# Side-chain edits in a minibinder against ribosome-binding factor A

This site on ribosome-binding factor A from Desulfovibrionaceae posed a mixed chemical problem. A helical stretch rich in hydrophobic side chains lay alongside strands and loops bearing charged groups, so a binder had to cover greasy surface while accommodating polar neighbors.

The target sequence: MKTSTSRRSVKMGDQIMREIATMLIEEIGDPRLEMVSISGVRMNKDNKIAEVMFTMAGDKEKIAAAVKALDKAKGYMRSKLSKRIRVRQIPELRFVHDNFLEEMVYGSSTERDMSDS

The starting design, a helical minibinder of 94 residues: SQEEKKRALKEKLVSMQDVYEALGVEAVAEKLERDADELIDAMVEAYGVSRERARELYEKFASLLIKYMEDPEERYRNSEKYRDDLEEVQSFLQ

Predicted complex (target, then binder):
């Protein structure tokens, strides 16, 4: 059965976005994240994964460094979320650079080789 | 070569992301207008279409770009429409 994004998933994504944005400003002092803005959060169907999209000023090296910093902070953020939102299970956070121009111009995904060579 | 011209065009279109992130959507709109003749000519050269056709596709691309930059959440709030919009642009840029 196909389902569209539910109101609960949208509401949960918005709350996660707000909480993560607050943490980035108030609690996480990593200089690699200084220019990061959260642009959206998408939940998967069972709300176990939150795809957190971000934008930032910077070249590819700065963006890669920001992803590493966000990945390093995942555990801290999930721990804080568990105290701030009332859900059965806090989702896994997956940080994705919001490069929608590549999607529009090149199609459904970036032109990355699956082998990551 | 024609393949190299397509790649160069696509890189220029994608570079609007950097302008957006640094200067915002108004700067993107200004750059799209300022570079229009250059980019339309590049589309003619890369795809072998008439200039009138290239202008139509460029204007559609620019319109959709601004739409989704002004409201990024629209991409998943109305994902079916977003996919349709992408397919329209991508069918040209093959």

All structures and binding outcomes here were computed, and none was measured. Each mutant was compared with the parent, meaning the best design up to that point.

## Tyr76Asp/Tyr82Phe

Tyr76Asp/Tyr82Phe underperformed the starting design in silico. In binder helix 4, Tyr76 had rested against target Gly40 and Met53, and Tyr82 had hydrogen-bonded to target Glu103. The mutant could not be placed reliably. Exchanging a ring for a charge or removing the hydroxyl could each have been responsible.

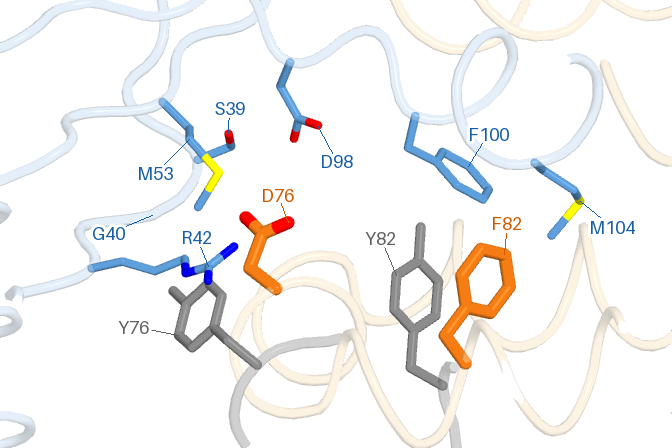
Tyr76Asp/Tyr82Phe laid onto the parent's pose near target Gly40, Met53 and Asp98, with old side chains gray, new ones orange and target residues blue. Each close-up shows one of several predicted models, with close polar atoms joined by dashes; some don't hold up in repeat predictions, and the text doesn't count them.

## Glu21Val/Arg75Trp

Predicted affinity held about level with Glu21Val/Arg75Trp, so the parent stayed. In binder helix 1, Val21 gave up glutamate's contact with target Met56 and hydrogen bond to His97. Binder Trp75 still touched target Phe100 but lost the salt bridge to Asp98. New hydrogen bonds from binder Tyr68 and Tyr76 to that aspartate may have compensated.

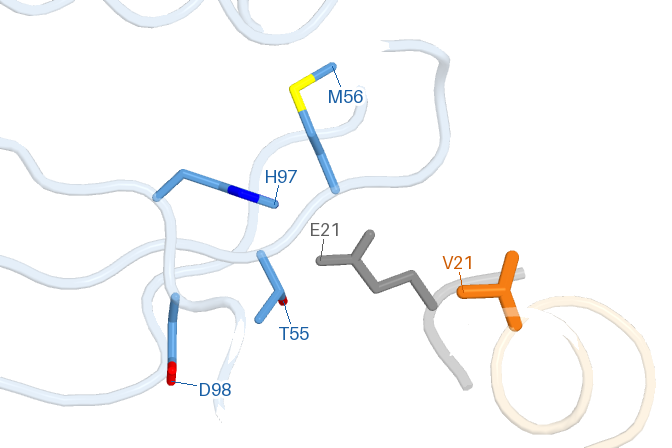
Glu21Val beside target Met56 and His97.

## Gln17Trp/Leu65Trp

Gln17Trp/Leu65Trp was computed to be unfavorable. Binder Gln17 had hydrogen-bonded to the target backbone at Asp98 and Leu101, while Leu65, in binder helix 3, lay against target Phe100 and Leu101. Two bulky indoles may have crowded this region, though no dependable pose emerged to show it.

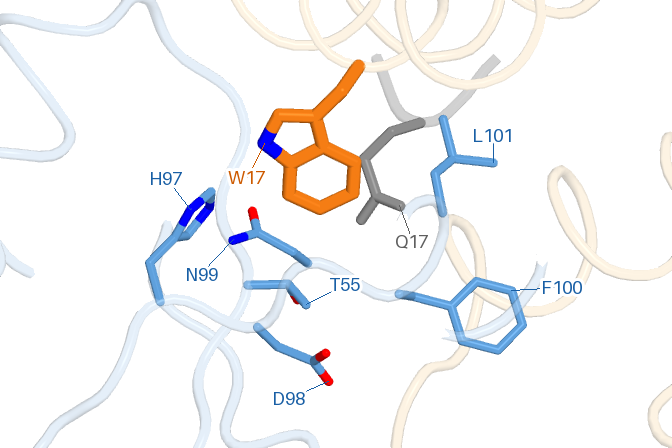
Gln17Trp near target Asp98, Asn99 and Leu101.

## Leu86Tyr

Leu86Tyr left the modelled interaction essentially unchanged and was not kept. The leucine in binder helix 4 had touched target Glu103 and Met104. Tyrosine instead spanned target Phe100 and Met104 and hydrogen-bonded to the latter's backbone. Losses elsewhere, including binder Gln17's bond to the target Asp98 backbone, may have offset this.

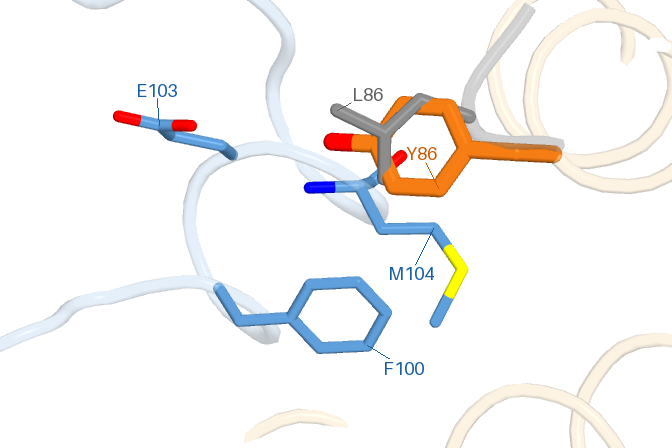
Leu86Tyr by target Phe100, Glu103 and Met104, with the old binder laid onto the new pose.

## Glu21Lys/Leu64Gly

By the model, Glu21Lys/Leu64Gly was less likely to bind. Its placement was uncertain, but lysine reversed the charge of the binder's hydrogen-bond partner for target His97. Binder Leu64 had only grazed target Met104, so any harm from glycine might have come through destabilizing helix 3.

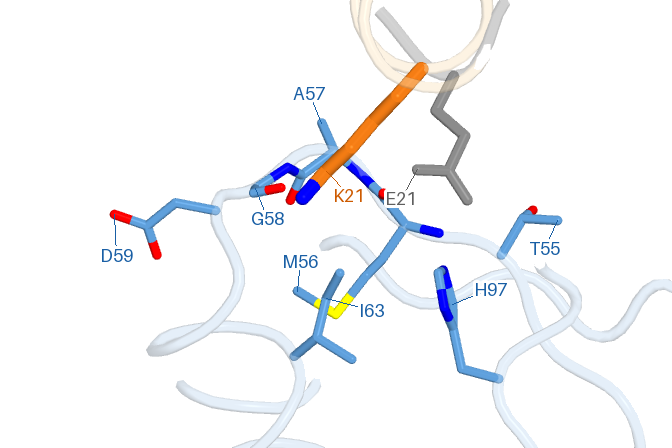
Glu21Lys laid onto the parent's pose near target Met56 and His97.

## Lys10Val/Ser79Glu

Predicted affinity rose with Lys10Val/Ser79Glu, which became the parent. In binder helix 1, valine covered target Val105 and Tyr106, as lysine had. In helix 4, Ser79 had lacked a consistent partner, whereas the longer, acidic glutamate formed a salt bridge with target Arg42. That pairing was a plausible source of the gain, although this mutant could not separate the edits.

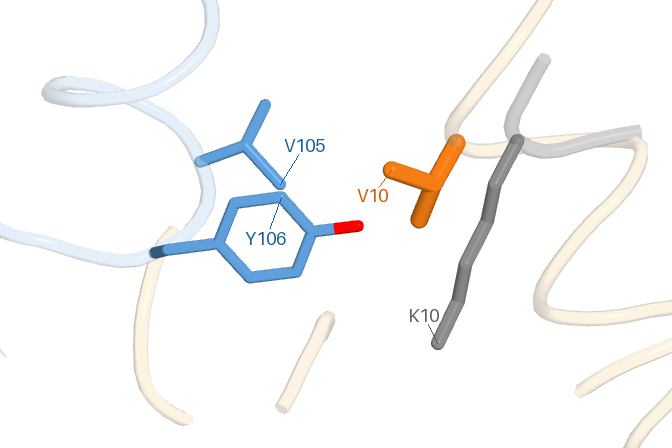
Lys10Val against target Val105 and Tyr106.

## Leu86Tyr on the Lys10Val/Ser79Glu parent

On this parent, Leu86Tyr weakened the modelled interaction and was dropped. Binder Leu86 had contacted target Met104, and the mutant gave no trustworthy pose. The contacts did not explain why a previously neutral edit now carried a cost.

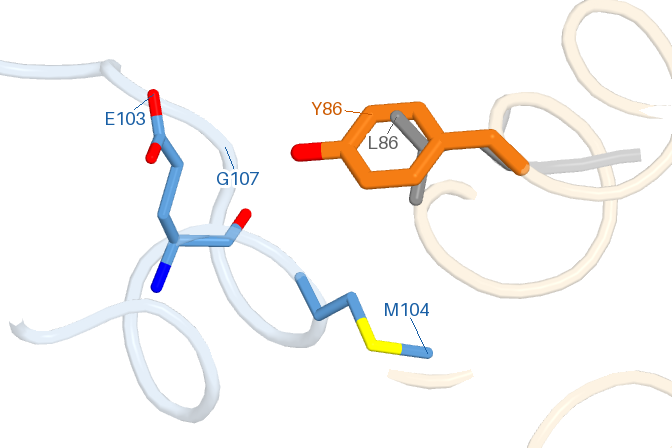
Leu86Tyr laid onto the parent's pose near target Glu103, Met104 and Gly107.

## Gln17Glu

Gln17Glu underperformed in silico. In the parent, binder Gln17 hydrogen-bonded to the target backbone at Asp98, Phe100 and Leu101. Glutamate has a similar shape, but its carboxylate cannot donate hydrogen bonds and may have been repelled by target Asp98. Without a reliable pose, this remained an inference.

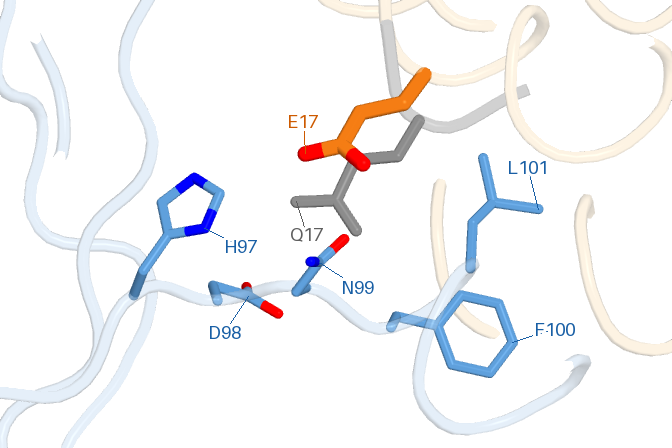
Gln17Glu beside target Asp98, Phe100 and Leu101.

## Glu21Leu

With Glu21Leu, predicted affinity fell sharply. Binder Glu21 had lain against target Thr55 and Met56, hydrogen-bonding to His97 and the Met56 backbone. Leucine's side chain could make neither bond, which probably mattered in this parent, and the model found no convincing arrangement for the complex.

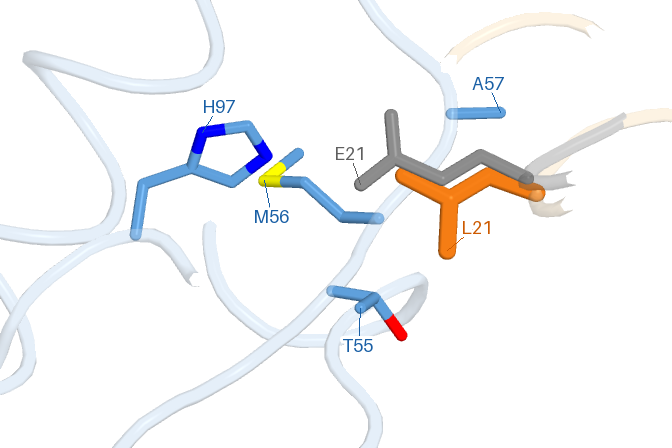
Glu21Leu laid onto the parent's pose near target Thr55, Met56 and His97.

## Val10Tyr/Gln17Ile

Val10Tyr/Gln17Ile was computed to be strongly unfavorable. Isoleucine removed the binder amide that had bonded to the target backbone, while tyrosine put a large ring where valine had met target Val105 and Tyr106. The pose was unresolved, and the loss could not be assigned to either edit.

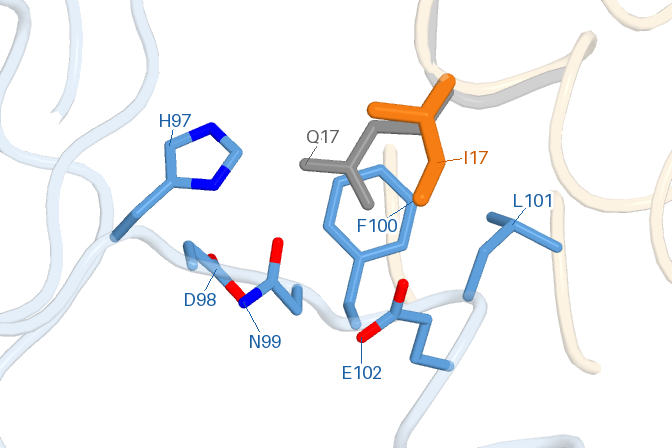
Gln17Ile laid onto the parent's pose near target Asp98, Phe100 and Leu101.

## Arg75Tyr

The modelled interaction got much stronger with Arg75Tyr, and the edit was carried forward. This position in binder helix 4 lost its salt bridge to target Asp98 but stayed against Phe100. Binder Tyr68 now hydrogen-bonded to target Asp98, while binder Gln17 lost its backbone bonds to target Asp98 and Leu101. An aromatic neighbor may have suited the phenylalanine better while leaving the aspartate free for another partner.

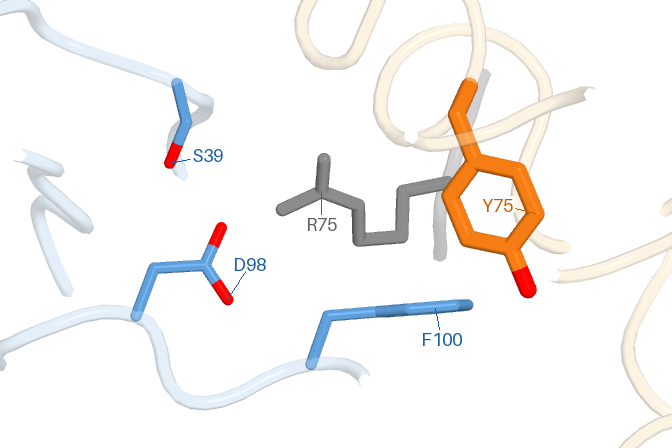
Arg75Tyr among target Ser39, Asp98 and Phe100.

## Tyr68Asp/Glu79Tyr

Tyr68Asp/Glu79Tyr was far less likely to bind, by the model. In binder helix 3, Asp68 still touched target Phe100 but replaced the hydrogen bond to Asp98 with a nearby like charge. Binder Tyr79 met target Arg42 through packing and a hydrogen bond, without the salt bridge. Both edits plausibly worsened the electrostatic fit.

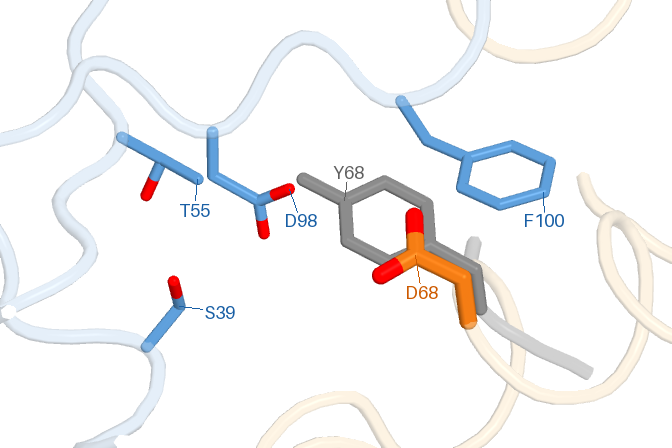
Tyr68Asp beside target Asp98 and Phe100.

## Glu79Arg/Leu86Phe

Predicted affinity fell steeply for Glu79Arg/Leu86Phe. Binder Arg79 found no lasting contact where glutamate had paired with target Arg42. Binder Phe86 reached target Phe100 and Glu103 as well as Met104. The lost charge pair may have outweighed that broader packing, though the ring could have carried its own cost.

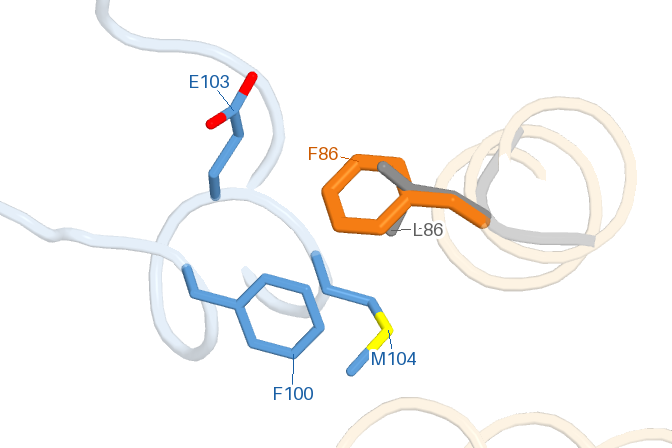
Leu86Phe by target Phe100, Glu103 and Met104, with the old binder laid onto the new pose.

## Leu64Phe/Arg77Glu

In silico, Leu64Phe/Arg77Glu underperformed the parent. Binder position 64 touched target Met104 with either side chain. The clearer change was in binder helix 4, where Arg77 had formed a salt bridge with target Asp14 and Glu77 set acid against acid. Repulsion was a likely explanation, but neither edit was tested alone.

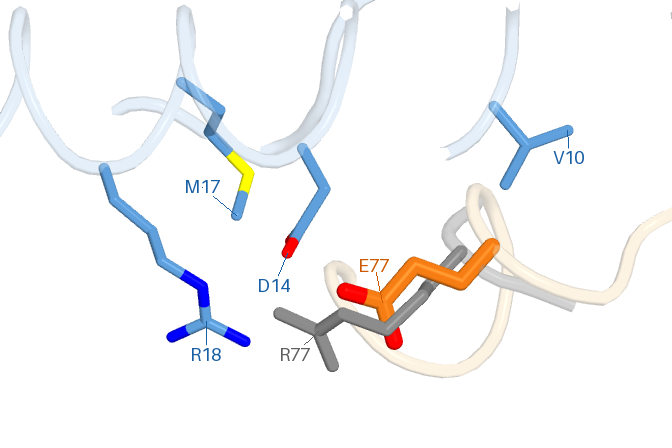
Arg77Glu near target Asp14, Met17 and Arg18.

## Leu86Tyr on the parent carrying Arg75Tyr

Here Leu86Tyr was computed to be favorable, and the mutant became the parent. Tyrosine kept leucine's contact with target Met104, hydrogen-bonded to its backbone and reached target Phe100. The same contacts had brought no gain in the starting design, so their value apparently depended on context, perhaps on binder Tyr75 also lying against target Phe100.

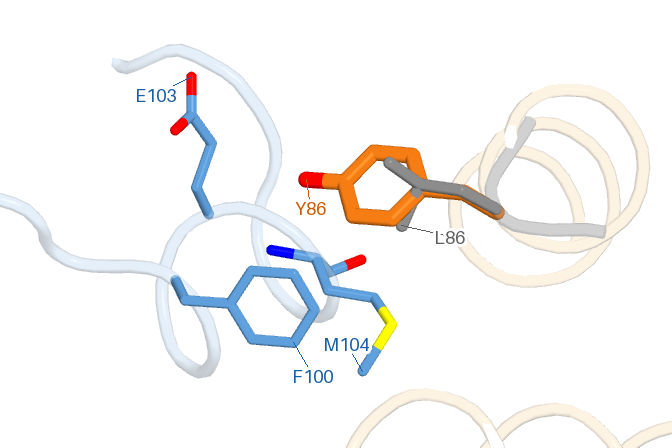
Leu86Tyr beside target Phe100, Glu103 and Met104.

## Val10Lys

The reversion Val10Lys performed about like the parent in silico, and valine stayed. Both binder side chains lay against target Val105 and Tyr106, lysine presumably through its hydrocarbon stem. This suggested that Ser79Glu had supplied the earlier paired gain, although the background had since changed.

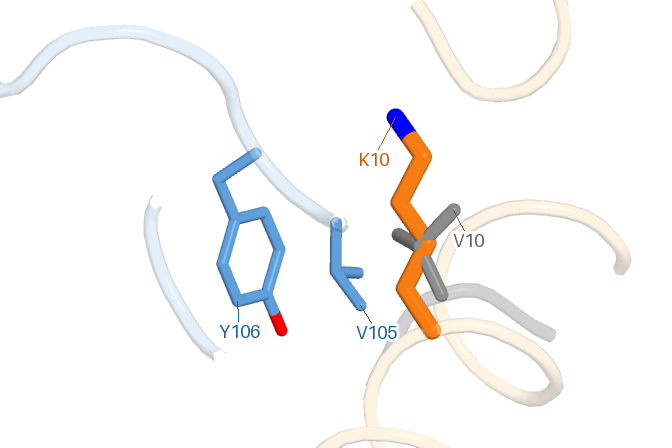
Val10Lys against target Val105 and Tyr106.

## Tyr76Phe

Tyr76Phe made the modelled interaction much weaker. The binder ring still met target Arg42 and Met53, but its contacts with Ser39 and Asp98 disappeared, including the hydrogen bond to the aspartate. Binder Glu73 also lost its backbone bond to target Ser39, and binder Glu79 its salt bridge to target Arg42. The hydroxyl seemed to hold a wider polar network in register.

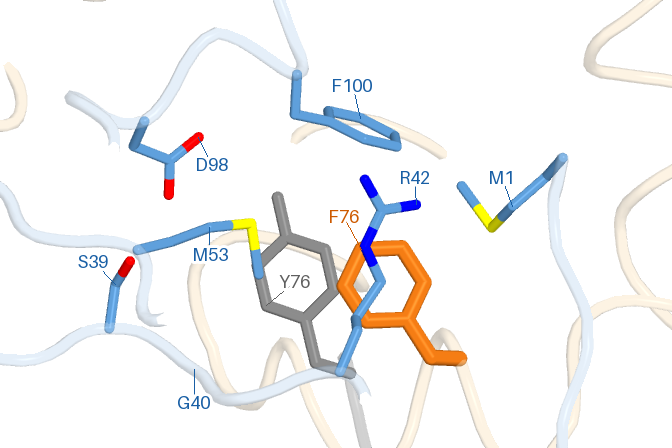
Tyr76Phe among target Ser39, Arg42, Met53 and Asp98.

## Lys10Val/Arg75Tyr/Ser79Glu/Leu86Tyr

The best design of the series carried Lys10Val/Arg75Tyr/Ser79Glu/Leu86Tyr. It far outperformed the start in silico, and its interface was predicted with confidence.

Its sequence: SQEEKKRALVEKLVSMQDVYEALGVEAVAEKLERDADELIDAMVEAYGVSRERARELYEKFASLLIKYMEDPEEYYRNEEKYRDDYEEVQSFLQ

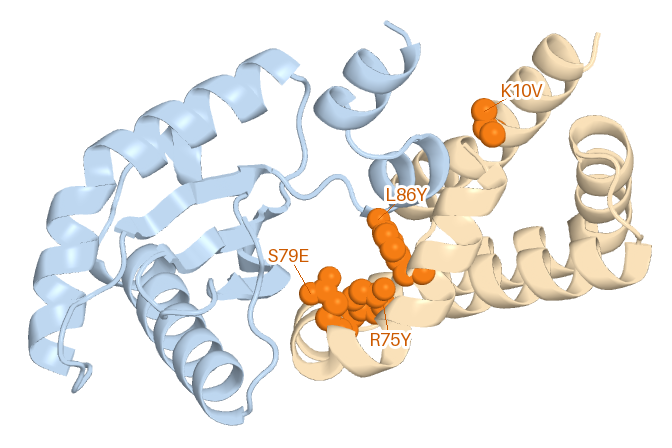
The whole final complex, with the target pale blue, the binder pale orange and side chains that differ from the start as orange spheres.

## What the predictions favored

The predictions favored hydrophobic and aromatic cover for the target helix bearing Phe100, Leu101, Met104, Val105 and Tyr106. Binder Val14, Phe61, Leu64, Leu65, Val89 and Leu93 supplied much of it, and position 10 accepted valine or lysine. Beside target Phe100, tyrosine was preferred to arginine at binder position 75, and Tyr86 helped only once that edit was present.

Around this patch, the model favored matched polar partners: binder Tyr68 and Tyr76 offering hydroxyls to target Asp98, an acid at binder position 79 for target Arg42, and a base at binder position 77 for target Asp14. The evidence was cleanest for Tyr76, since the others were changed only in pairs.

The changes to avoid, by these predictions, were removing that hydroxyl and facing target Asp14, Arg42 or Asp98 with like charges. Replacing binder Gln17 or Glu21 also never improved an earlier parent, although neither made a steady contact in the final complex.